Student: How does an antibody grip a surface where prolines and other nonpolar groups lie among charged side chains? Burying the first kind releases water, while burying the second is costly without a partner. The target is the YcgL domain-containing protein BOV88_04830 from Gammaproteobacteria.

Its sequence is: MHCWIYKSSRKQEMYLYLADQDGYDDLPEPLRQGFGKPSLVMNLELGSDRKLARVDAGQVLEALRVQGYFLQMPPDLEPDMDYGDRP

The starting antibody Fv is: VH: QVQLVQSGAEVKKPGASVKVSCKASGYTFTYYNIHWVRQAPGQGLEWMGRIWPPEGVTKYAPRLQDRVTMTRDTSTSTVYMELSSLRSEDTAVYYCARAKFDLIDYWGQGTTVTVSS VL: DVVMTQSPLSLPVTLGQPASISCKSSQSVLAPMEFTKLNWFQQRPGQSPRRLIYWTSYRDSGVPDRFSGSGSGTDFTLKISRVEAEDVGVYYCMQDLLTPYTFGQGTRLEIK

The predicted pose of the binder on its target:
């Protein structure tokens, strides 16, 4: 399965996998508002045997089949620290 | 311009099978799941399952999983739902519906299946 | 299975008056990013269902702003601020977090 990986403008280390290259504008508005402006990081042909850095490829494939996207959440962060203060 | 056009009404006897088609047009068929939902006369809605057209991967409602089969033909942008071992309680309108981002957004016109002895 | 319970099942309303429909889920349907996977559909007589509200409170494109959704936890509400003749039909809540996806029993809205 081919997929497109985007980086969030609003949250560091948040990534969005899409099954549709042009599908970002079709995402529900609340999700687009939370993710912000997408920046394409890469595209790849995803199979269950593909090695991914922080996620299981099988999990990503299932999400793409079920809902057409996979949202990779950032690691836990302290609630009172803004993202801008860290990087 | 999105259309989901379903096959016509069917009358079946108990124990038979029915296969309903759902032809998609007006959008990129391979970017949307197709769900099947049925509605018995005077009753509410029951989700039957979904199919992911690119790979044909399915998920069925457990109550129906031993009798339902969903398939697709990507060359004709068509999904099929087959229900076997029909019973009178399977009398219903059967809808196909597309979904993207896990959100059902468009429904076919429905196909009436009547199971009577 | 997640059981969705609607009330009332029959809702006669005077034209121009507000209407309110309750939906309760047997368990939480909260998904990532705090979105609650609760949807509302309208089925007019003789028609296929149509989506009104998704993720508890977001109106679908083309749905009049007199329709609003709210709720939290397991308790959800669909409101119509001023009922119009075209609003006659059956309203269903639906959860789409956990398979099998499940619908409420439906609420029949009628003009009295």
């Amino acid at each position: 399965m081919h997929c497109w990986i985007y980086k969030s403008s609003r949250k560091q280390e948040m990534y969005l996998y899409l099954a549709d290259q042009d599908g970002y504008d079709d995402l529900p508005e609340p999700l687009r508002q939370g993710f912000g402006k997408p920046s394409l990081v890469m595209n790849l042909e995803l199979g269950s045997d593909r090695k991914l850095a922080r996620v299981d490829a099988g999990q990503v494939l299932e999400a793409l089949r079920v809902q057409g996207y996979f949202l990779q959440m950032p690691p836990d962060l302290e609630p009172d620290m803004d993202y801008g203060d860290r990087p | 311009q999105v259309q989901l056009v379903q096959s016509g009404a069917e009358v079946k006897k108990p124990g038979a099978s029915v296969k309903v088609s759902c032809k998609a047009s007006g959008y990129t068929f391979t970017y949307y799941n197709i769900h099947w939902v049925r509605q018995a006369p005077g009753q509410g809605l029951e989700w039957m399952g979904r199919i992911w057209p690119p790979e044909g991967v399915t998920k069925y409602a457990p109550r129906l999983q031993d009798r339902v089969t969903m398939t697709r033909d990507t060359s004709t942008s068509t999904v099929y739902m087959e229900l076997s071992s029909l019973r009178s309680e399977d009398t219903a309108v059967y809808y196909c519906a597309r979904a993207k981002f896990d959100l059902i957004d468009y429904w076919g016109q429905g196909t009436t299946v009547t199971v009577s002895s | 299975d997640v059981v969705m319970t609607q009330s009332p099942l029959s809702l006669p309303v005077t034209l121009g008056q507000p209407a309110s429909i309750s939906c309760k889920s047997s368990q939480s349907v909260l998904a990532p990013m705090e979105f609650t996977k609760l949807n509302w559909f309208q089925q007019r007589p003789g028609q296929s269902p149509r989506r009104l509200i998704y993720w508890t409170s977001y109106r679908d494109s083309g749905v009049p702003d007199r329709f609003s959704g709210s709720g939290s936890g397991t308790d959800f509400t669909l409101k119509i601020s001023r009922v119009e003749a075209e609003d006659v039909g059956v309203y269903y809540c639906m959860q789409d977090l956990l398979t099998p996806y499940t619908f409420g029993q439906g609420t029949r809205l009628e003009i009295k």

Tutor: Every structure and binding outcome here is computed, not measured. Numbering runs sequentially along each chain, without an antibody scheme. Each trial is compared with the parent, the best design so far.

Student: Are heavy-chain F to P at position 101 and light-chain L to Q at position 30 together likely to strengthen binding?

Tutor: No, they are predicted to weaken it greatly. Heavy-chain F101, in CDR-H3, lies against target D26, L27, P28, G68 and Y69, with a backbone hydrogen bond to Q67, whereas light-chain L30 has no steady contact. The variant cannot be placed reliably. Losing the aromatic ring is a plausible cause, though neither substitution is isolated.

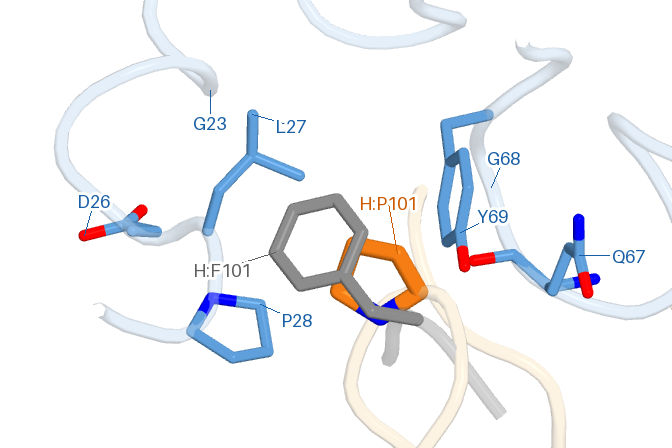
Heavy-chain F (gray) to P (orange) at position 101, overlaid on the parent's pose, with target P28, Q67 and Y69 in blue. Each close-up shows one of several predicted models, with close polar atoms joined by dashes; a bond that most other predictions lack is treated as absent in the text.

Student: Do light-chain F to Y at position 35 and W to Y at position 55 leave binding unchanged?

Tutor: No, predicted binding falls sharply. In the parent both rings touch target P30, and light-chain W55 also reaches P28 and L31. No convincing complex remains. Hydroxyls may suit this nonpolar patch poorly.

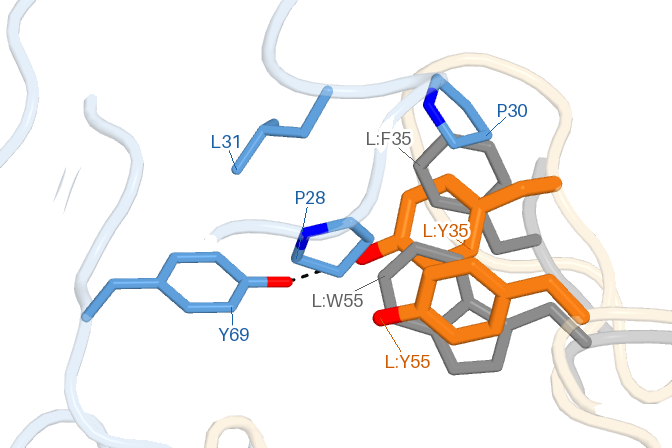
Light-chain F to Y at position 35 and W to Y at position 55, near target P28, P30 and L31.

Student: Would you expect heavy-chain Y to H at position 31, with light-chain Y to I at position 58, to help engagement?

Tutor: No, the pair is expected to hinder it. These tyrosines contact target D20 and P30 respectively. The variant's placement is uncertain, and either substitution could be responsible.

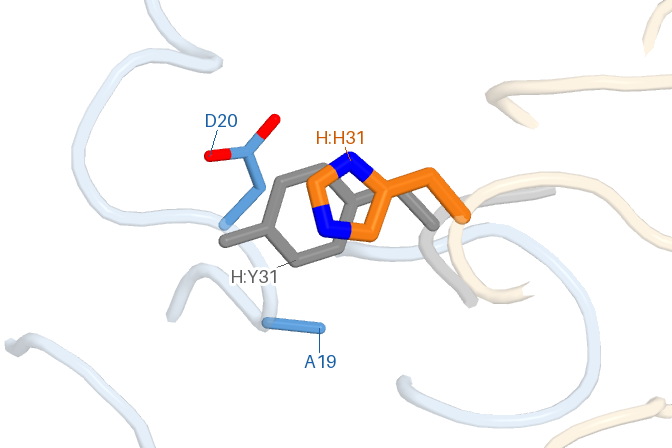
Heavy-chain Y to H at position 31, near target A19 and D20.

Student: Does light-chain F to Y at position 35 alone leave affinity intact?

Tutor: Yes, predicted affinity is about the same, although the ring trades its contact with target P30 for a graze of L31. The earlier loss therefore seems to come from light-chain Y55, or from the combination. The starting design remains the parent.

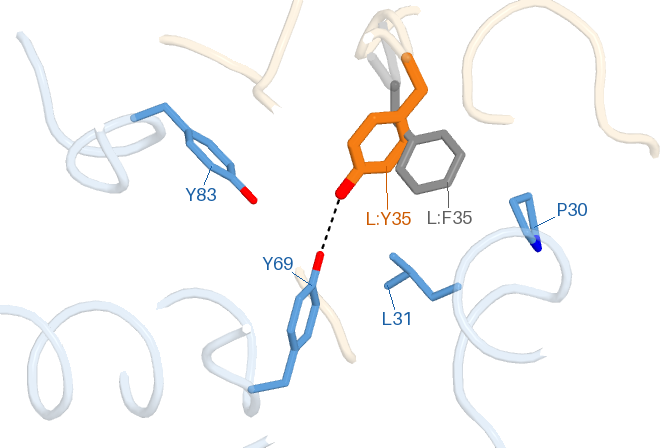
Light-chain F to Y at position 35, near target P30 and L31.

Student: Where does light-chain Y to R at position 54 land relative to the parent?

Tutor: Far below it in the predictions. This framework tyrosine rests on target P28, and arginine yields no dependable pose. Aromatic faces pair well with proline rings, an arrangement that a flexible, charged side chain probably cannot replace.

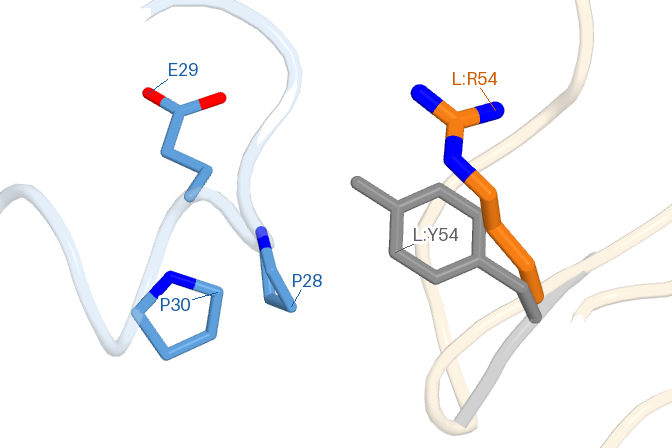
Light-chain Y to R at position 54, near target P28, E29 and P30.

Student: Is heavy-chain F to L at position 101 likely to strengthen binding?

Tutor: No, modelled binding is much weaker. Phenylalanine spans target D26 through P28 as well as G68 and Y69, while leucine gives no trustworthy placement. Being nonpolar seems insufficient here without the broad, flat ring.

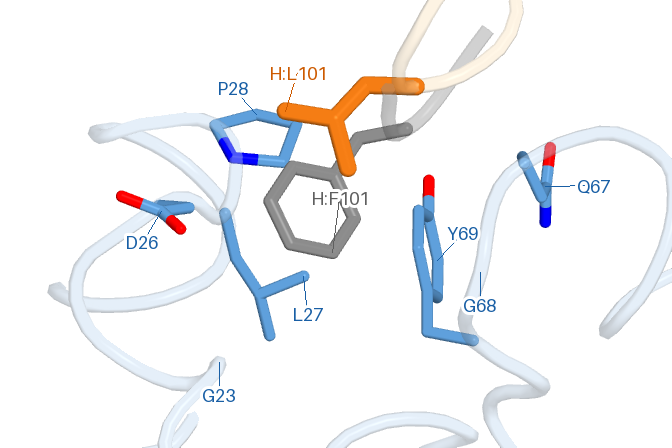
Heavy-chain F to L at position 101, near target D26, P28 and Y69.

Student: Does heavy-chain Y to F at position 31 leave binding unchanged?

Tutor: Yes, it is predicted to be essentially unchanged. Either ring leans on target D20, so the hydroxyl appears dispensable. The substitution is not kept.

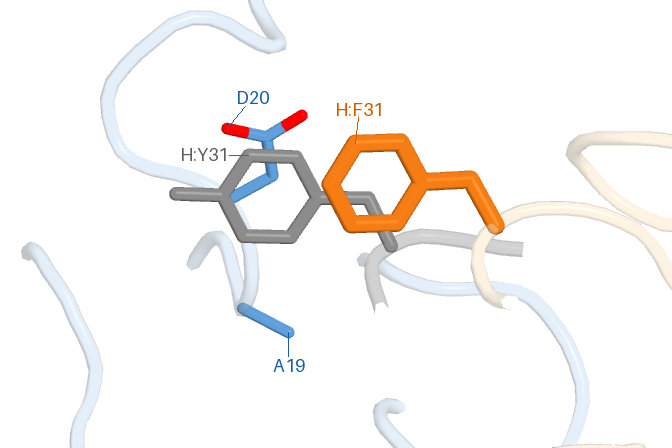
Heavy-chain Y to F at position 31, near target A19 and D20.

Student: Would you expect heavy-chain Y to H at position 31 and D to G at position 102 to help engagement?

Tutor: Yes, they are predicted to help, and this variant becomes the parent. The old residues press against target D20 and Q67 respectively; histidine only brushes D20, and glycine grazes V66 and Q67. The antibody shifts, with heavy-chain E55 replacing heavy-chain V57 in packing against target R65, while heavy-chain K100 loses its salt bridges to target D20 and D26. These contacts do not readily explain the gain. Removing an interface carboxylate may help, but neither substitution earns separate credit.

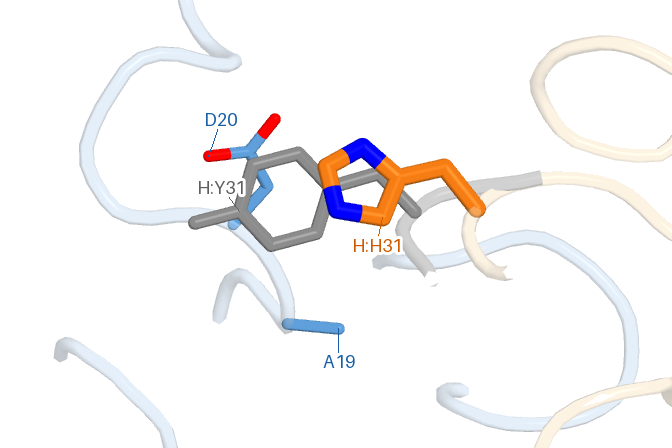
Heavy-chain Y to H at position 31, beside target A19 and D20.

Student: Does heavy-chain W to D at position 52 leave affinity intact?

Tutor: No, computed affinity drops. Both CDR-H2 side chains touch target R65, but the pose moves and light-chain M33 loses target G34. Despite its positive charge, this arginine seems better served here by an aromatic face than by a short acid.

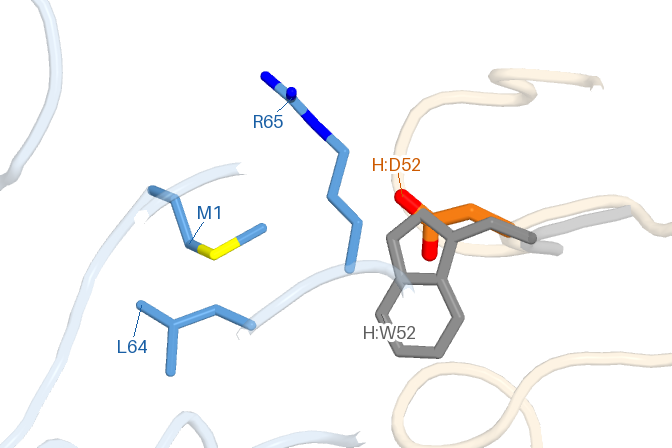
Heavy-chain W to D at position 52, near target M1, L64 and R65.

Student: Where does heavy-chain R to Y at position 50, with light-chain Y to K at position 54, land?

Tutor: Below the parent in predicted binding. Heavy-chain Y50 still touches target V66 but lacks arginine's salt bridges to E62 and D85. Light-chain K54 gives up target P28 and P30, and heavy-chain F101 loses P28 and Y69. New contacts, including a salt bridge from heavy-chain K59 to target E62, apparently cannot compensate. Either substitution could account for the drop.

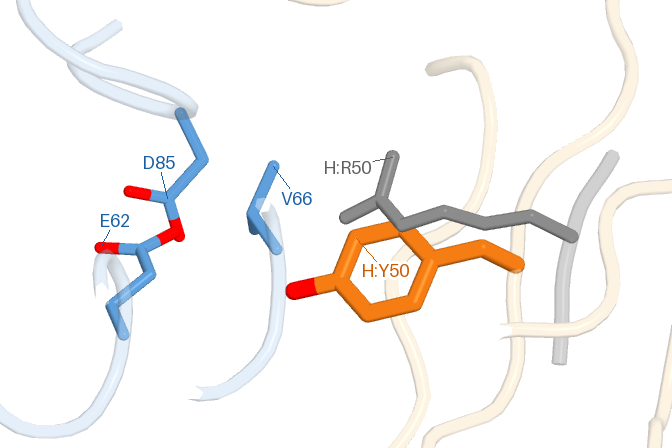
Heavy-chain R to Y at position 50, near target E62, V66 and D85.

Student: Is heavy-chain N to W at position 33 likely to strengthen binding?

Tutor: No, it is expected to weaken it severely. This CDR-H1 asparagine hydrogen-bonds to the backbone of target R65 and V66. With tryptophan there is no reliable complex, probably because the bulky ring crowds the site and cannot reproduce those bonds.

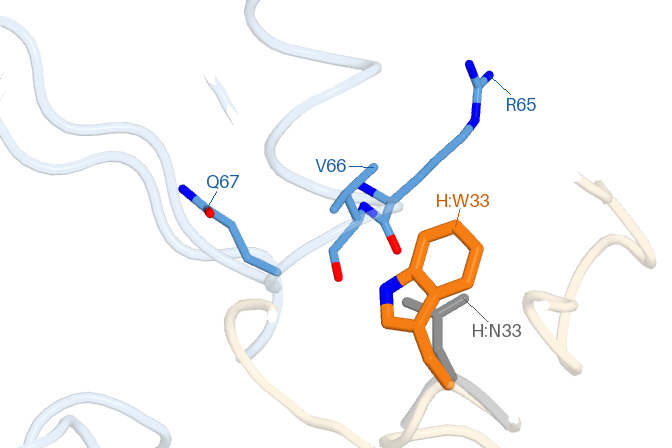
Heavy-chain N to W at position 33, overlaid on the parent's pose near target R65, V66 and Q67.

Student: Does heavy-chain W to Y at position 52 leave binding unchanged?

Tutor: No, predicted binding goes up, and the tyrosine is carried forward. It keeps the tryptophan's contact with target R65 and adds M1, while the pose shifts and light-chain M33 leaves target G34 and L71. A smaller aromatic ring may fit better while still offering arginine a flat face.

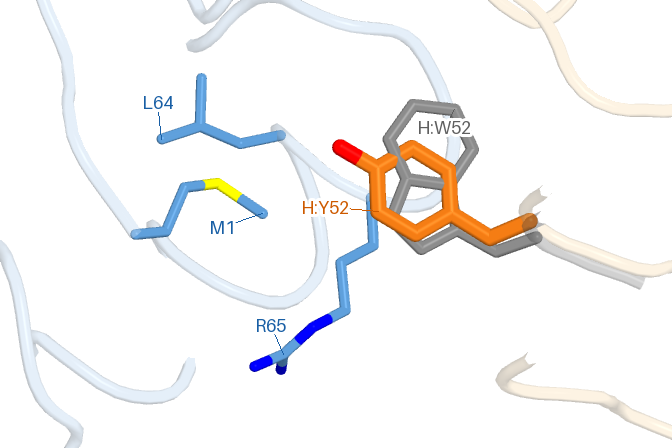
Heavy-chain W to Y at position 52, near target M1, L64 and R65.

Student: Would you expect light-chain M to D at position 33 to help engagement?

Tutor: Yes, it is predicted to help, making this the new parent. In CDR-L1, methionine touches target Q72 and M73, whereas aspartate hydrogen-bonds to Y69 and rests against L71. Light-chain E34 now meets target M73. The gain may come from giving the target's tyrosine a polar partner.

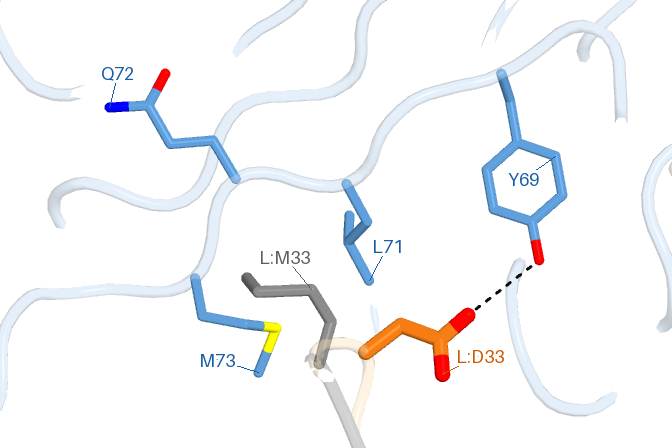
Light-chain M to D at position 33, near target Y69, L71, Q72 and M73.

Student: Does heavy-chain G to N at position 102 leave affinity intact?

Tutor: Yes, modelled affinity is similar, so glycine stays. Asparagine sits against target V66 and Q67, which glycine only skims. Heavy-chain K100 regains its salt bridge to target D26, and heavy-chain F101 its backbone bond to Q67. There seems to be room for a side chain, but the added contacts bring no clear benefit.

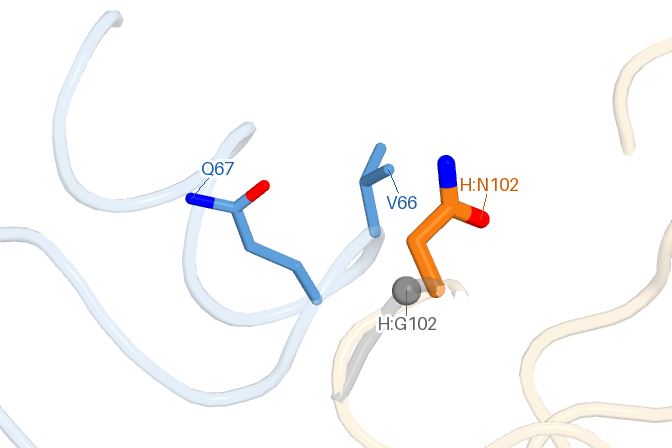
Heavy-chain G to N at position 102, near target V66 and Q67.

Student: Where does light-chain W to F at position 55 land?

Tutor: On par with the parent in the predictions, so tryptophan stays. The CDR-L2 ring keeps target P28 and exchanges L31 for P30. Light-chain D33 loses its bond to target Y69, and light-chain Y54 loses P28, without evident cost. Tolerance of phenylalanine hints that tyrosine's hydroxyl is the difficulty here, though that trial has a different parent and a second substitution.

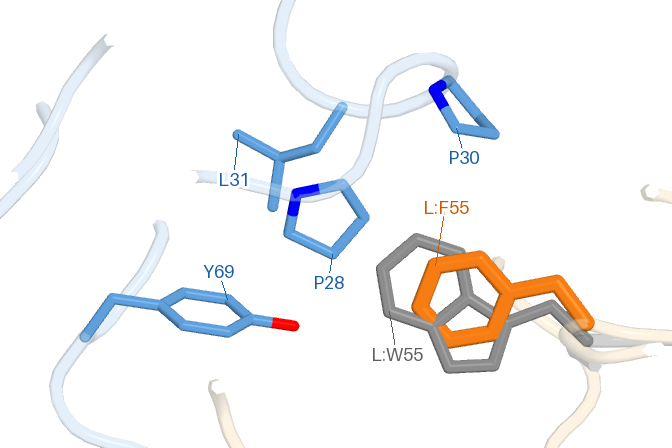
Light-chain W to F at position 55, near target P28, P30 and L31.

Student: Is heavy-chain Y to L at position 52 likely to strengthen binding?

Tutor: No, it is predicted to weaken it. Leucine keeps target R65 but loses M1. As with aspartate, the result suggests that this position needs an aromatic face against the arginine.

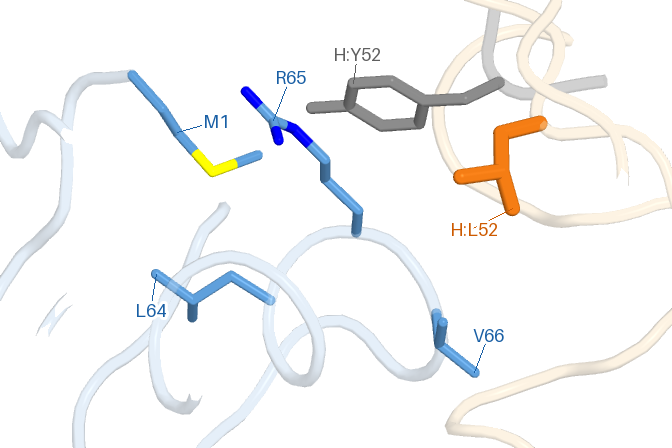
Heavy-chain Y to L at position 52, near target M1 and R65.

Student: Do heavy-chain F to P at position 101 and G to N at position 102 leave binding unchanged?

Tutor: No, computed binding goes down. Proline touches target P28, Q67 and Y69 but misses G23, D26 and L27. Asparagine again fits against target V66 and Q67, heavy-chain H31 meets D20, and heavy-chain K100 forms salt bridges to D20 and D26. Since asparagine alone is about neutral, the lost phenylalanine is the likely cause.

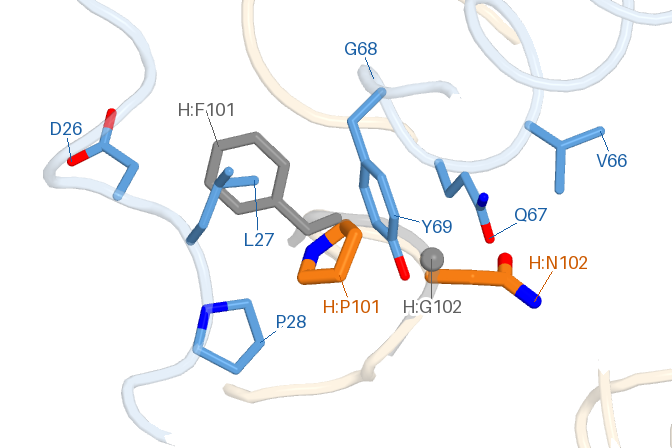
Heavy-chain F to P at position 101 and G to N at position 102, near target P28, V66, Q67 and Y69.

Student: Which design comes out best overall?

Tutor: The one carrying heavy-chain H31, Y52 and G102 with light-chain D33. It is predicted to bind far better than the start, with a confidently modelled interface.

Its sequence is: VH: QVQLVQSGAEVKKPGASVKVSCKASGYTFTHYNIHWVRQAPGQGLEWMGRIYPPEGVTKYAPRLQDRVTMTRDTSTSTVYMELSSLRSEDTAVYYCARAKFGLIDYWGQGTTVTVSS VL: DVVMTQSPLSLPVTLGQPASISCKSSQSVLAPDEFTKLNWFQQRPGQSPRRLIYWTSYRDSGVPDRFSGSGSGTDFTLKISRVEAEDVGVYYCMQDLLTPYTFGQGTRLEIK

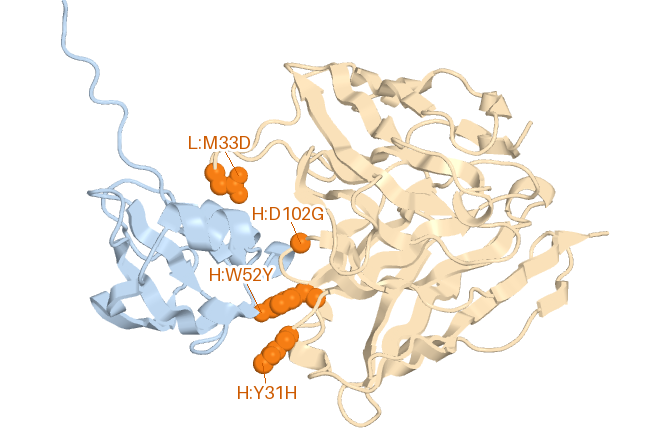
The whole final complex, with the target pale blue, the binder pale orange and side chains that differ from the start as orange spheres.

Student: What does this target want from a binder?

Tutor: The predictions favor aromatic rings around target P28 and P30: heavy-chain F101, which also reaches target Y69, and light-chain F35, Y54, W55 and Y58. The light chain tolerates tyrosine at position 35 or phenylalanine at position 55. Along the target's helix, the favored set is heavy-chain N33 bonding to the backbone, heavy-chain Y52 and E55 meeting R65, and probably heavy-chain R50 pairing with E62. Near target Y69 and L71, light-chain D33 is preferred to methionine. Heavy-chain H31 and G102 are supported only as a pair, with asparagine also acceptable at position 102.

On the heavy chain, the predictions argue against leucine or proline at position 101, tryptophan at position 33, and aspartate or leucine at position 52. On the light chain, they argue against a positive charge at position 54 and, less certainly, tyrosine at position 55 or isoleucine at position 58.